The target is an acetyltransferase (GNAT) family protein from Actinomycetes.

Target sequence: MADDWWGRPVLAIIPRLFLDHFHHTSLIAEGPEGMAGFLVGFPSPALPGEAYIHFVGVSPDARKSGLARTMYERFFDVARAHGRHVVKAVTAPVNETSIAFHRRMGFEVGGPVPGYNGLGTSLVTFTRTI

Starting nanobody, numbered sequentially along the chain: QVQLQESGGGLVQAGGSLRLSCAASGRTSSIVEMGWFRQAPGKEREFVATVLIIGGFKVYADFVKGRFTLSRDNAKNMVYLQMNSLKPEDTAVYYCGAETVDTAGFFGGSSWYWGQGTQVTVSS

Predicted structure:
């Protein structure tokens, strides 16, 4: 069901380890026809005050409903409840839709950061004080 | 103005169930999201579950999904939280919350309203 939202298996995108260990700070959304979205996020284990959004998915049927905005705002509530005041995320520089969405959500956009994960990859960074 | 009234809290043994209710009154046509948050002693208020009024999408903290079910009575501006398989760590004051928007839009133009809360205590 969720595996075909983007023409590829969702399980191949989200390592099971993240789901198994971070479900307490992650979100799931249900629509009338079943699962409509999810957000995988967590407080930083190493950096006090920070939390990260690893992945967010919204079904095509829910994309104009404001569901992505709602999941981000509820995750900000989760992050605050865990003593976090900064939320961060990253994306590829070619992902203009993600960049525009994060700007609308009040994130500051940085980078691209060359070699972020090594091997010549660059990532755009998002940072928001909450 | 929106006013929210919770009911249904109480004392229950672990493994038990409770159903919380929240009635909204006042300027309810401006509500865009409504649901439940909780606050345990010494902790910050945390998200539990909400429903988007347009579209009916329900958002849950993942750790309560499968145990808690949010439902809404559209005609009466009521939301309910059915809580099953309760654990001692679910002990908290549960607050009904509602987000409203003014004519200025979603970002920067919304306000949250809160009820007084209802105590849920789960004993082992």
């Amino acid at each position: 069901m969720a595996d075909d939202w983007w023409g590829r298996p969702v399980l191949a995108i989200i390592p099971r380890l993240f789901l198994d260990h971070f479900h307490h700070t992650s979100l799931i959304a249900e629509g009338p026809e079943g699962m409509a979205g999810f957000l995988v996020g967590f407080p930083s284990p190493a950096l006090p005050g920070e939390a990260y959004i690893h992945f967010v998915g919204v079904s095509p049927d829910a994309r104009k409903s404001g569901l992505a905005r709602t999941m981000y705002e509820r995750f900000f509530d989760v992050a605050r409840a865990h003593g976090r005041h900064v939320v961060k995320a990253v994306t590829a520089p070619v992902n203009e839709t993600s960049i525009a969405f994060h700007r609308r959500m009040g994130f500051e956009v940085g980078g691209p950061v060359p070699g972020y994960n090594g091997l010549g990859t660059s990532l755009v960074t998002f940072t928001r004080t909450i | 103005q929106v006013q929210l009234q919770e009911s249904g809290g109480g004392l229950v043994q672990a493994g038990g169930s409770l159903r919380l209710s929240c009635a909204a009154s006042g300027r309810t046509s401006s509500i865009v999201e409504m649901g439940w948050f909780r606050q345990a002693p010494g902790k910050e208020r945390e998200f539990v579950a909400t429903v988007l009024i347009i579209g009916g999408f329900k958002v849950y903290a993942d750790f309560v999904k499968g145990r808690f079910t949010l439902s809404r009575d559209n005609a009466k501006n009521m939301v309910y939280l059915q809580m099953n398989s309760l654990k001692p760590e679910d002990t908290a004051v549960y607050y009904c919350g509602a987000e409203t928007v003014d004519t200025a839009g979603f970002f920067g133009g919304s306000s949250w309203y809160w009820g007084q809360g209802t105590q849920v205590t789960v004993s082992s």

All structures here are computed, and every effect on binding is inferred from those models rather than measured.

## Mutant 1

CDR2 takes four swaps: L to Y at position 52, G to F at 55, F to R at 57 and V to I at 59. The calculation strongly disfavors them.

In the parent sequence, L52 rests on target L67 and T70, V59 on L27 and M71, and F57 on G31, A36, A62, S65 and L67, while G55 grazes P32. The mutant has no reliable placement. Added bulk and charge may suit this largely nonpolar patch poorly, but no single swap can be blamed.

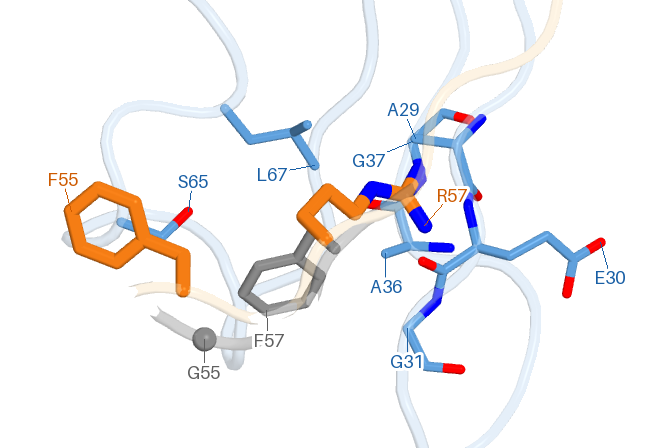
F to R at 57 and G to F at 55, overlaid on the parent pose near target G31, A36 and L67, with old side chains gray, new ones orange and target residues blue. Throughout, dashed lines are the polar contacts of just the one model drawn; only those that persist from model to model count as bonds in the text.

## Mutant 2

Swapping G to S at position 55 and F to I at 57 is predicted to be neutral, and the parent sequence stays.

I57 keeps target A36, A62 and L67 but misses G31 and S65, and binder Y60 loses its packing on target E30. S55 only brushes target P32 and S65. A smaller hydrophobe seems able to cover the core of the patch here.

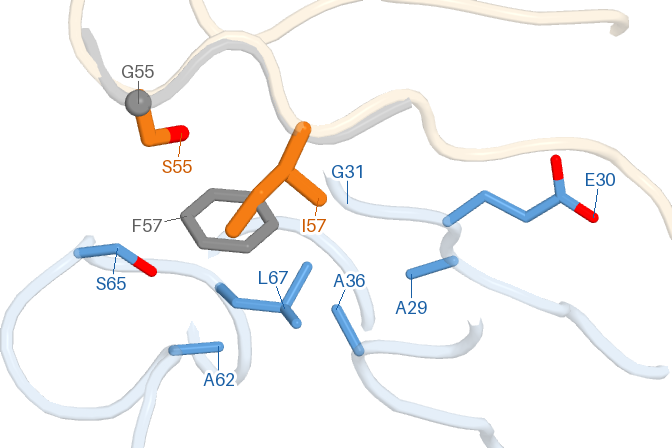
F to I at 57 and G to S at 55 beside target A36, A62, S65 and L67.

## Mutant 3

With T to D at position 50 and L to W at 52, the mutant is predicted to bind far worse.

T50 lies at the edge of target R74, so aspartate might seem a natural partner, yet no credible complex forms. Tryptophan may crowd target L67 and T70, where leucine fits, or the new carboxylate may be too buried.

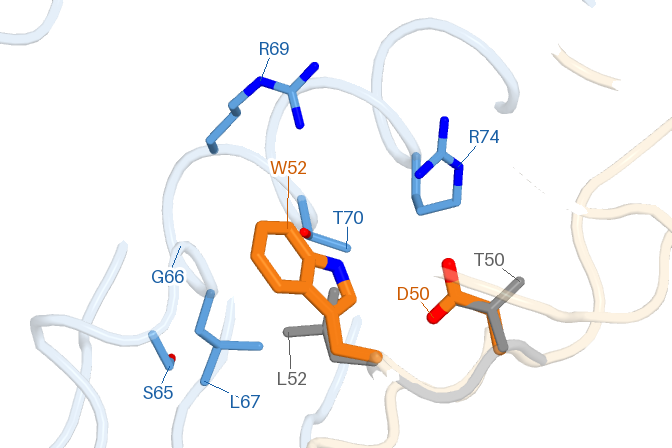
L to W at 52 and T to D at 50, overlaid on the parent pose by target L67, T70 and R74.

## Mutant 4

The swaps are K to T at position 58 and, in CDR3, E to I at 99. Together they are predicted to be strongly beneficial, and the mutant becomes the parent sequence.

T58 retains the backbone-to-backbone hydrogen bond with target E30, and its branched side chain suits a strand. E99 forms a salt bridge with target R69 but also sits close to the like charge of E73. I99 gives up both and only skims target R74. Relief of repulsion may outweigh the lost bridge, though neither swap is tested alone.

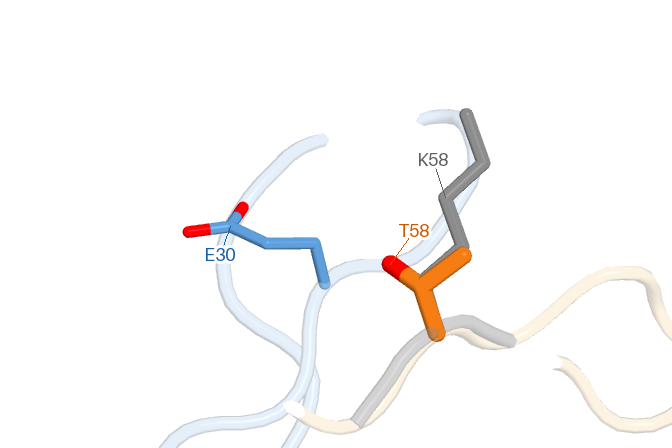
K to T at 58 next to target E30.

## Mutant 5

A to R at position 104 is favored by the calculation and is carried forward.

Alanine makes no lasting contact, whereas the arginine lies against target R69. Their charges match, but arginines can stack through their flat guanidinium groups, and the added packing may offset the repulsion. Binder E33 also ends up near target E73, another like-charge pairing that the model tolerates.

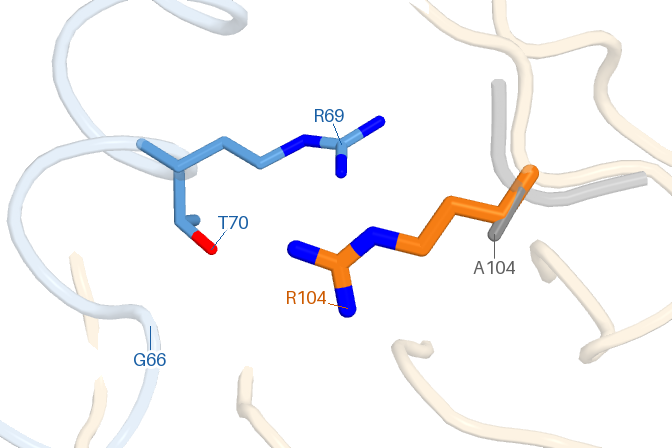
A to R at 104 with target G66, R69 and T70.

## Mutant 6

This mutant pairs G to N at position 109 with W to F at 112, and is far inferior by the score.

In the parent sequence, G109 has no stable contact and W112 leans on target R74. The mutant finds no dependable pose. A smaller ring may support the arginine less well, or losing glycine may restrict CDR3.

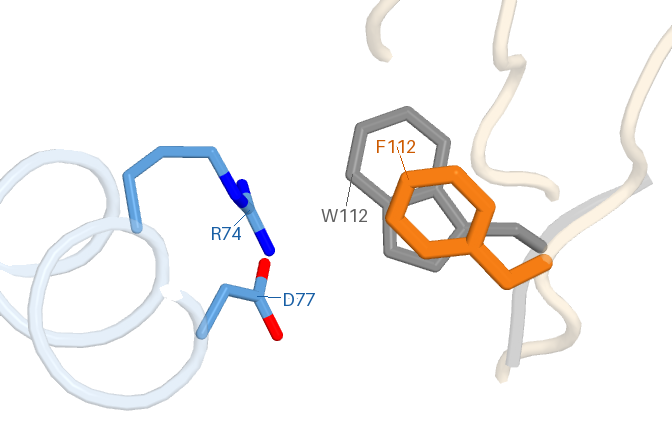
W to F at 112 near target R74 and D77.

## Mutant 7

Four swaps come together: L to F at position 52, F to D at 57, G to E at 108 and S to N at 110. They are predicted to be highly deleterious.

Binder G108 lightly touches target E73, R80 and R128, and S110 grazes R69 and E73. The mutant cannot be placed with confidence. Aspartate replacing a ring on the mostly nonpolar patch at target A36 and A62 is one plausible cause, as is another aromatic replacing binder L52.

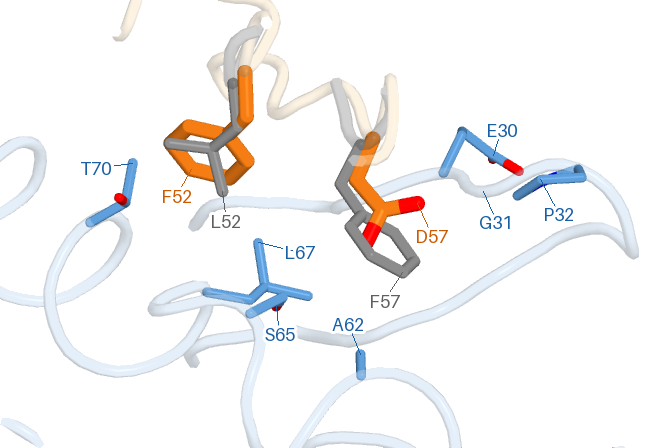
F to D at 57 and L to F at 52, overlaid on the parent pose near target A62, L67 and T70.

## Mutant 8

Here the swaps are T to P at position 58, F to W at 107, G to L at 108 and S to G at 110. Predicted binding is much worse.

Proline lacks the amide hydrogen used in strand pairing, so it could disrupt the bonding between binder T58 and target E30. Binder F107 sits against target R104 and G106 and hydrogen-bonds through the backbone to R128, and more bulk at 107 and 108 may not fit. With no trustworthy pose, these remain guesses.

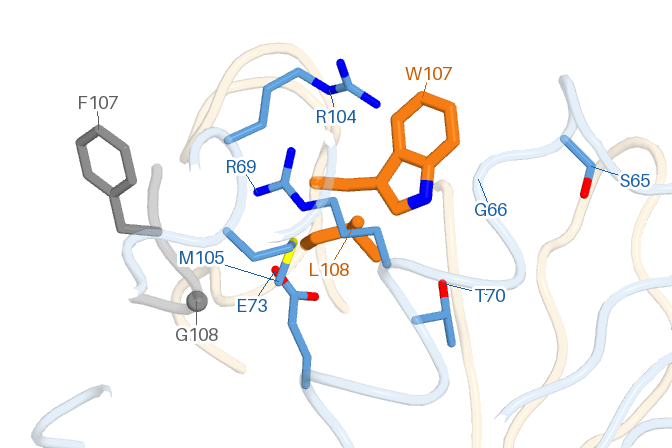
F to W at 107 and G to L at 108, overlaid on the parent pose by target E73, R104 and M105.

## Mutant 9

On its own, F to I at position 57 is disfavored by the calculation.

The ring covers target G31, A36, A62 and S65. Isoleucine keeps both alanines and reaches L67, but loses G31 and S65. Broad, flat coverage appears preferable here. The same swap is neutral in mutant 2, but there it has S55 beside it and an earlier parent sequence.

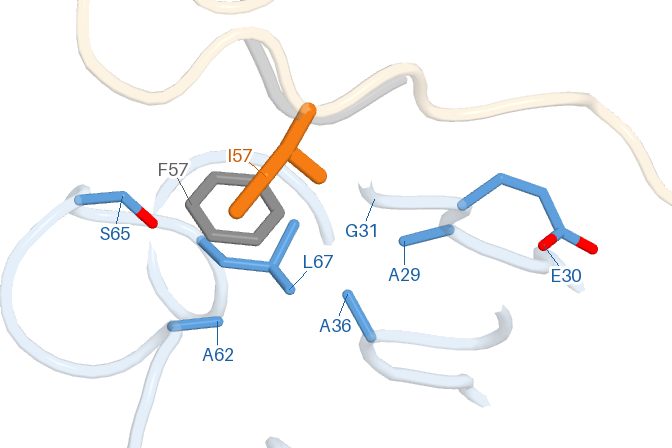
F to I at 57 among target G31, A36, A62, S65 and L67.

## Mutant 10

W to F at position 112, now alone, is predicted to bind far worse.

Phenylalanine barely reaches target R74. Binder R104 and G105 also lose their contacts with target R69, while binder L52 gains only G66. In this version of CDR3, the larger ring seems to help hold the loop against the target. This swap could be enough to explain mutant 6.

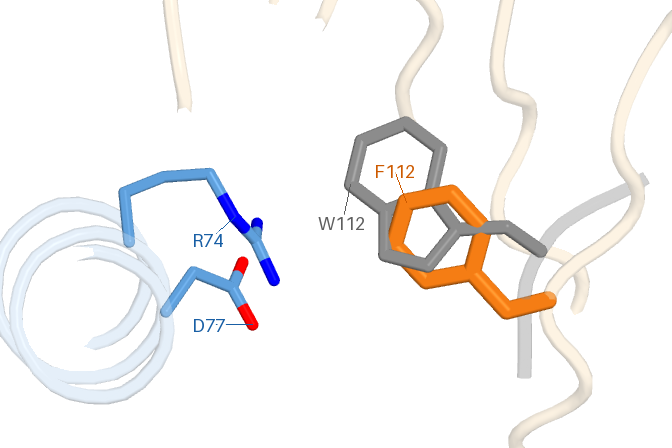
W to F at 112 alongside target R74 and D77.

## Mutant 11

Changing G to M at position 56 and F to L at 57 is strongly disfavored by the calculation.

G56 just touches target E30, and F57 spreads over the neighboring patch. No convincing pose remains. Leucine may cover too little, or methionine may distort a turn that relies on glycine.

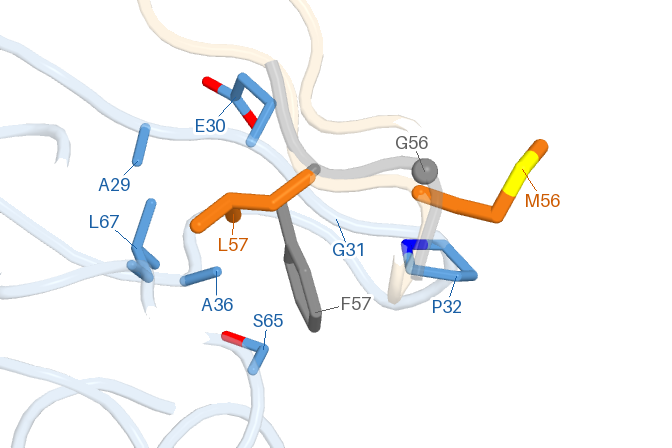
F to L at 57 and G to M at 56, overlaid on the parent pose near target E30, G31 and A36.

## Mutant 12

CDR3 receives F to P at position 106, F to G at 107, G to N at 109 and W to F at 112. The set is predicted to be beneficial and becomes the parent sequence.

P106 gives up a faint contact with target R69. G107 sheds the packing on target R104 and G106 but keeps the backbone hydrogen bond to R128. N109 adds a hydrogen bond to target R128, S110 gains one to R69, and F112 sits properly on R74. Binder K65 also recovers its salt bridge with target E30.

The swaps at 109 and 112 are those of mutant 6, so the difference lies with positions 106 and 107. Proline and glycine may reshape the loop so that asparagine and the smaller ring can engage.

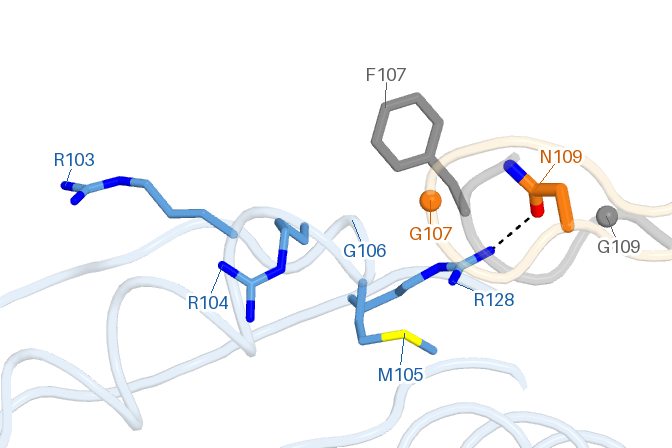
F to G at 107 and G to N at 109 near target R104, G106 and R128.

## Mutant 13

The swaps are R to S at position 104, G to E at 105, N to L at 109 and S to H at 110. By the score, this mutant is greatly inferior.

All four original residues engage the target: R104 packs against R69, the G105 backbone bonds to R69, N109 bonds to R128, and S110 to R69 and E73. The mutant has no well-defined pose, probably because so much of this polar network changes at once.

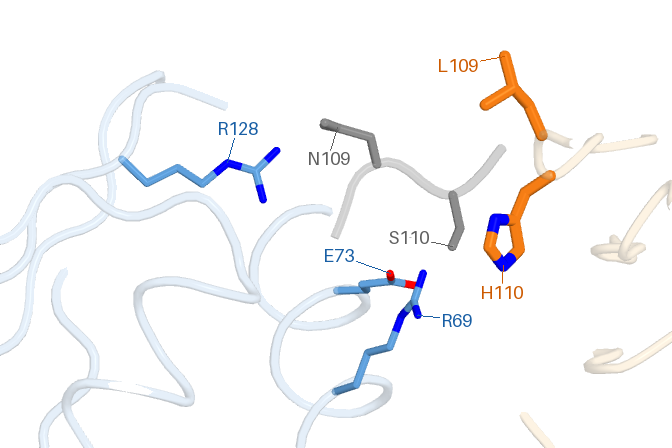
S to H at 110 and N to L at 109, overlaid on the parent pose by target R69, E73 and R128.

## Mutant 14

I to V at position 53 with F to I at 57 is predicted to be strongly deleterious.

I53 has no persistent target contact, and F57 still covers target G31, A36, A62 and S65. The mutant loses any reliable pose, which isoleucine at 57 does not cause in earlier backgrounds. The contacts do not explain this, though I53 may support CDR2 internally.

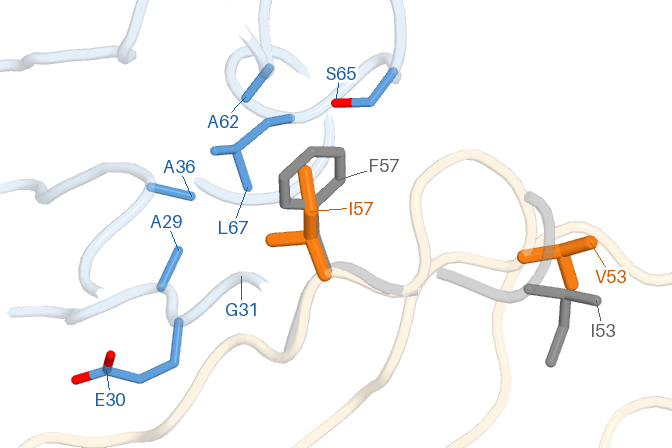
F to I at 57 and I to V at 53 near target G31, A36 and A62.

## Mutant 15

A single swap, G to S at position 55, is predicted to bind far worse.

G55 makes no consistent target contact in the parent sequence, yet the mutant cannot be confidently placed. The loop may need glycine's backbone freedom here. Since mutant 2 tolerates serine, any such need depends on the surrounding sequence.

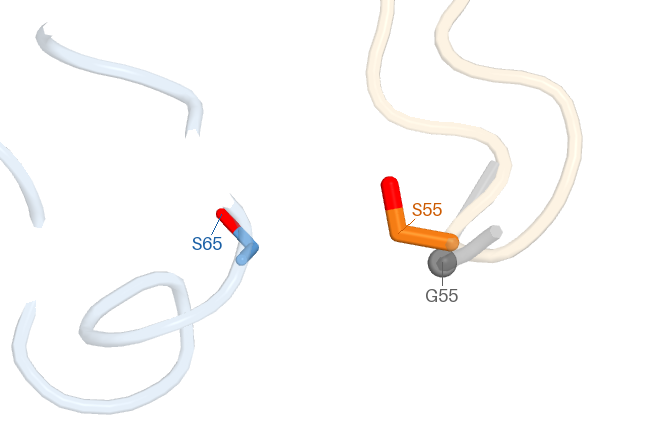
G to S at 55, overlaid on the parent pose beside target S65.

## What the predictions favor

The best design is mutant 12, which carries the swaps of mutants 4 and 5 along with its own. It has a confidently modelled interface and is predicted to bind far better than the start.

Final sequence: QVQLQESGGGLVQAGGSLRLSCAASGRTSSIVEMGWFRQAPGKEREFVATVLIIGGFTVYADFVKGRFTLSRDNAKNMVYLQMNSLKPEDTAVYYCGAITVDTRGPGGNSSFYWGQGTQVTVSS

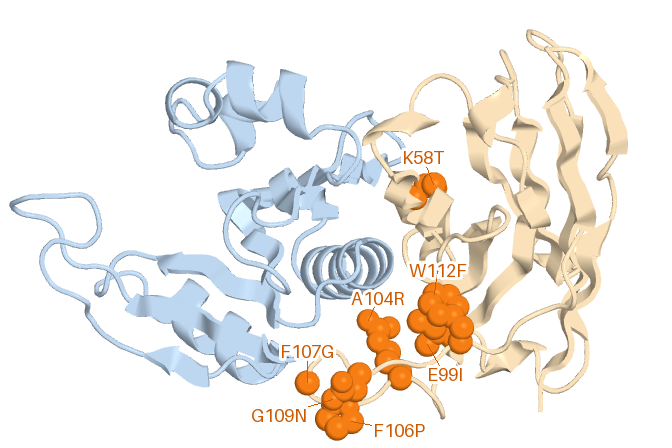
The final complex, with the target pale blue, the binder pale orange and side chains that differ from the start as orange spheres.

Much of the modelled interface comes from framework residues that are never varied. Binder Y60 and D62 pair through the backbone with target I28 and S26, and K65 bridges to E30. Binder F47 covers target L27, R74 and V78, while F37, E44 and F63 meet D77, A81 and H24, respectively. In CDR1, E33 bridges to target R74.

In CDR2, the predictions favor phenylalanine at 57 over target G31, A36, A62 and S65, glycine at 55, and a residue at 58 that preserves backbone pairing with target E30. Aliphatic L52 and V59 cover the nonpolar surface at target L67 and M71. Every mutant with an aromatic at 52 or a charge at 57 fares badly, though always with other swaps present.

In CDR3, they favor arginine at 104 against target R69, small polar residues at 109 and 110 for target R128, R69 and E73, and an aromatic at 112 on target R74. Isoleucine is preferred to glutamate at 99, at least together with T58. Avoid moving the CDR3 swaps piecemeal: phenylalanine at 112 is favored only in the company of P106, G107 and N109.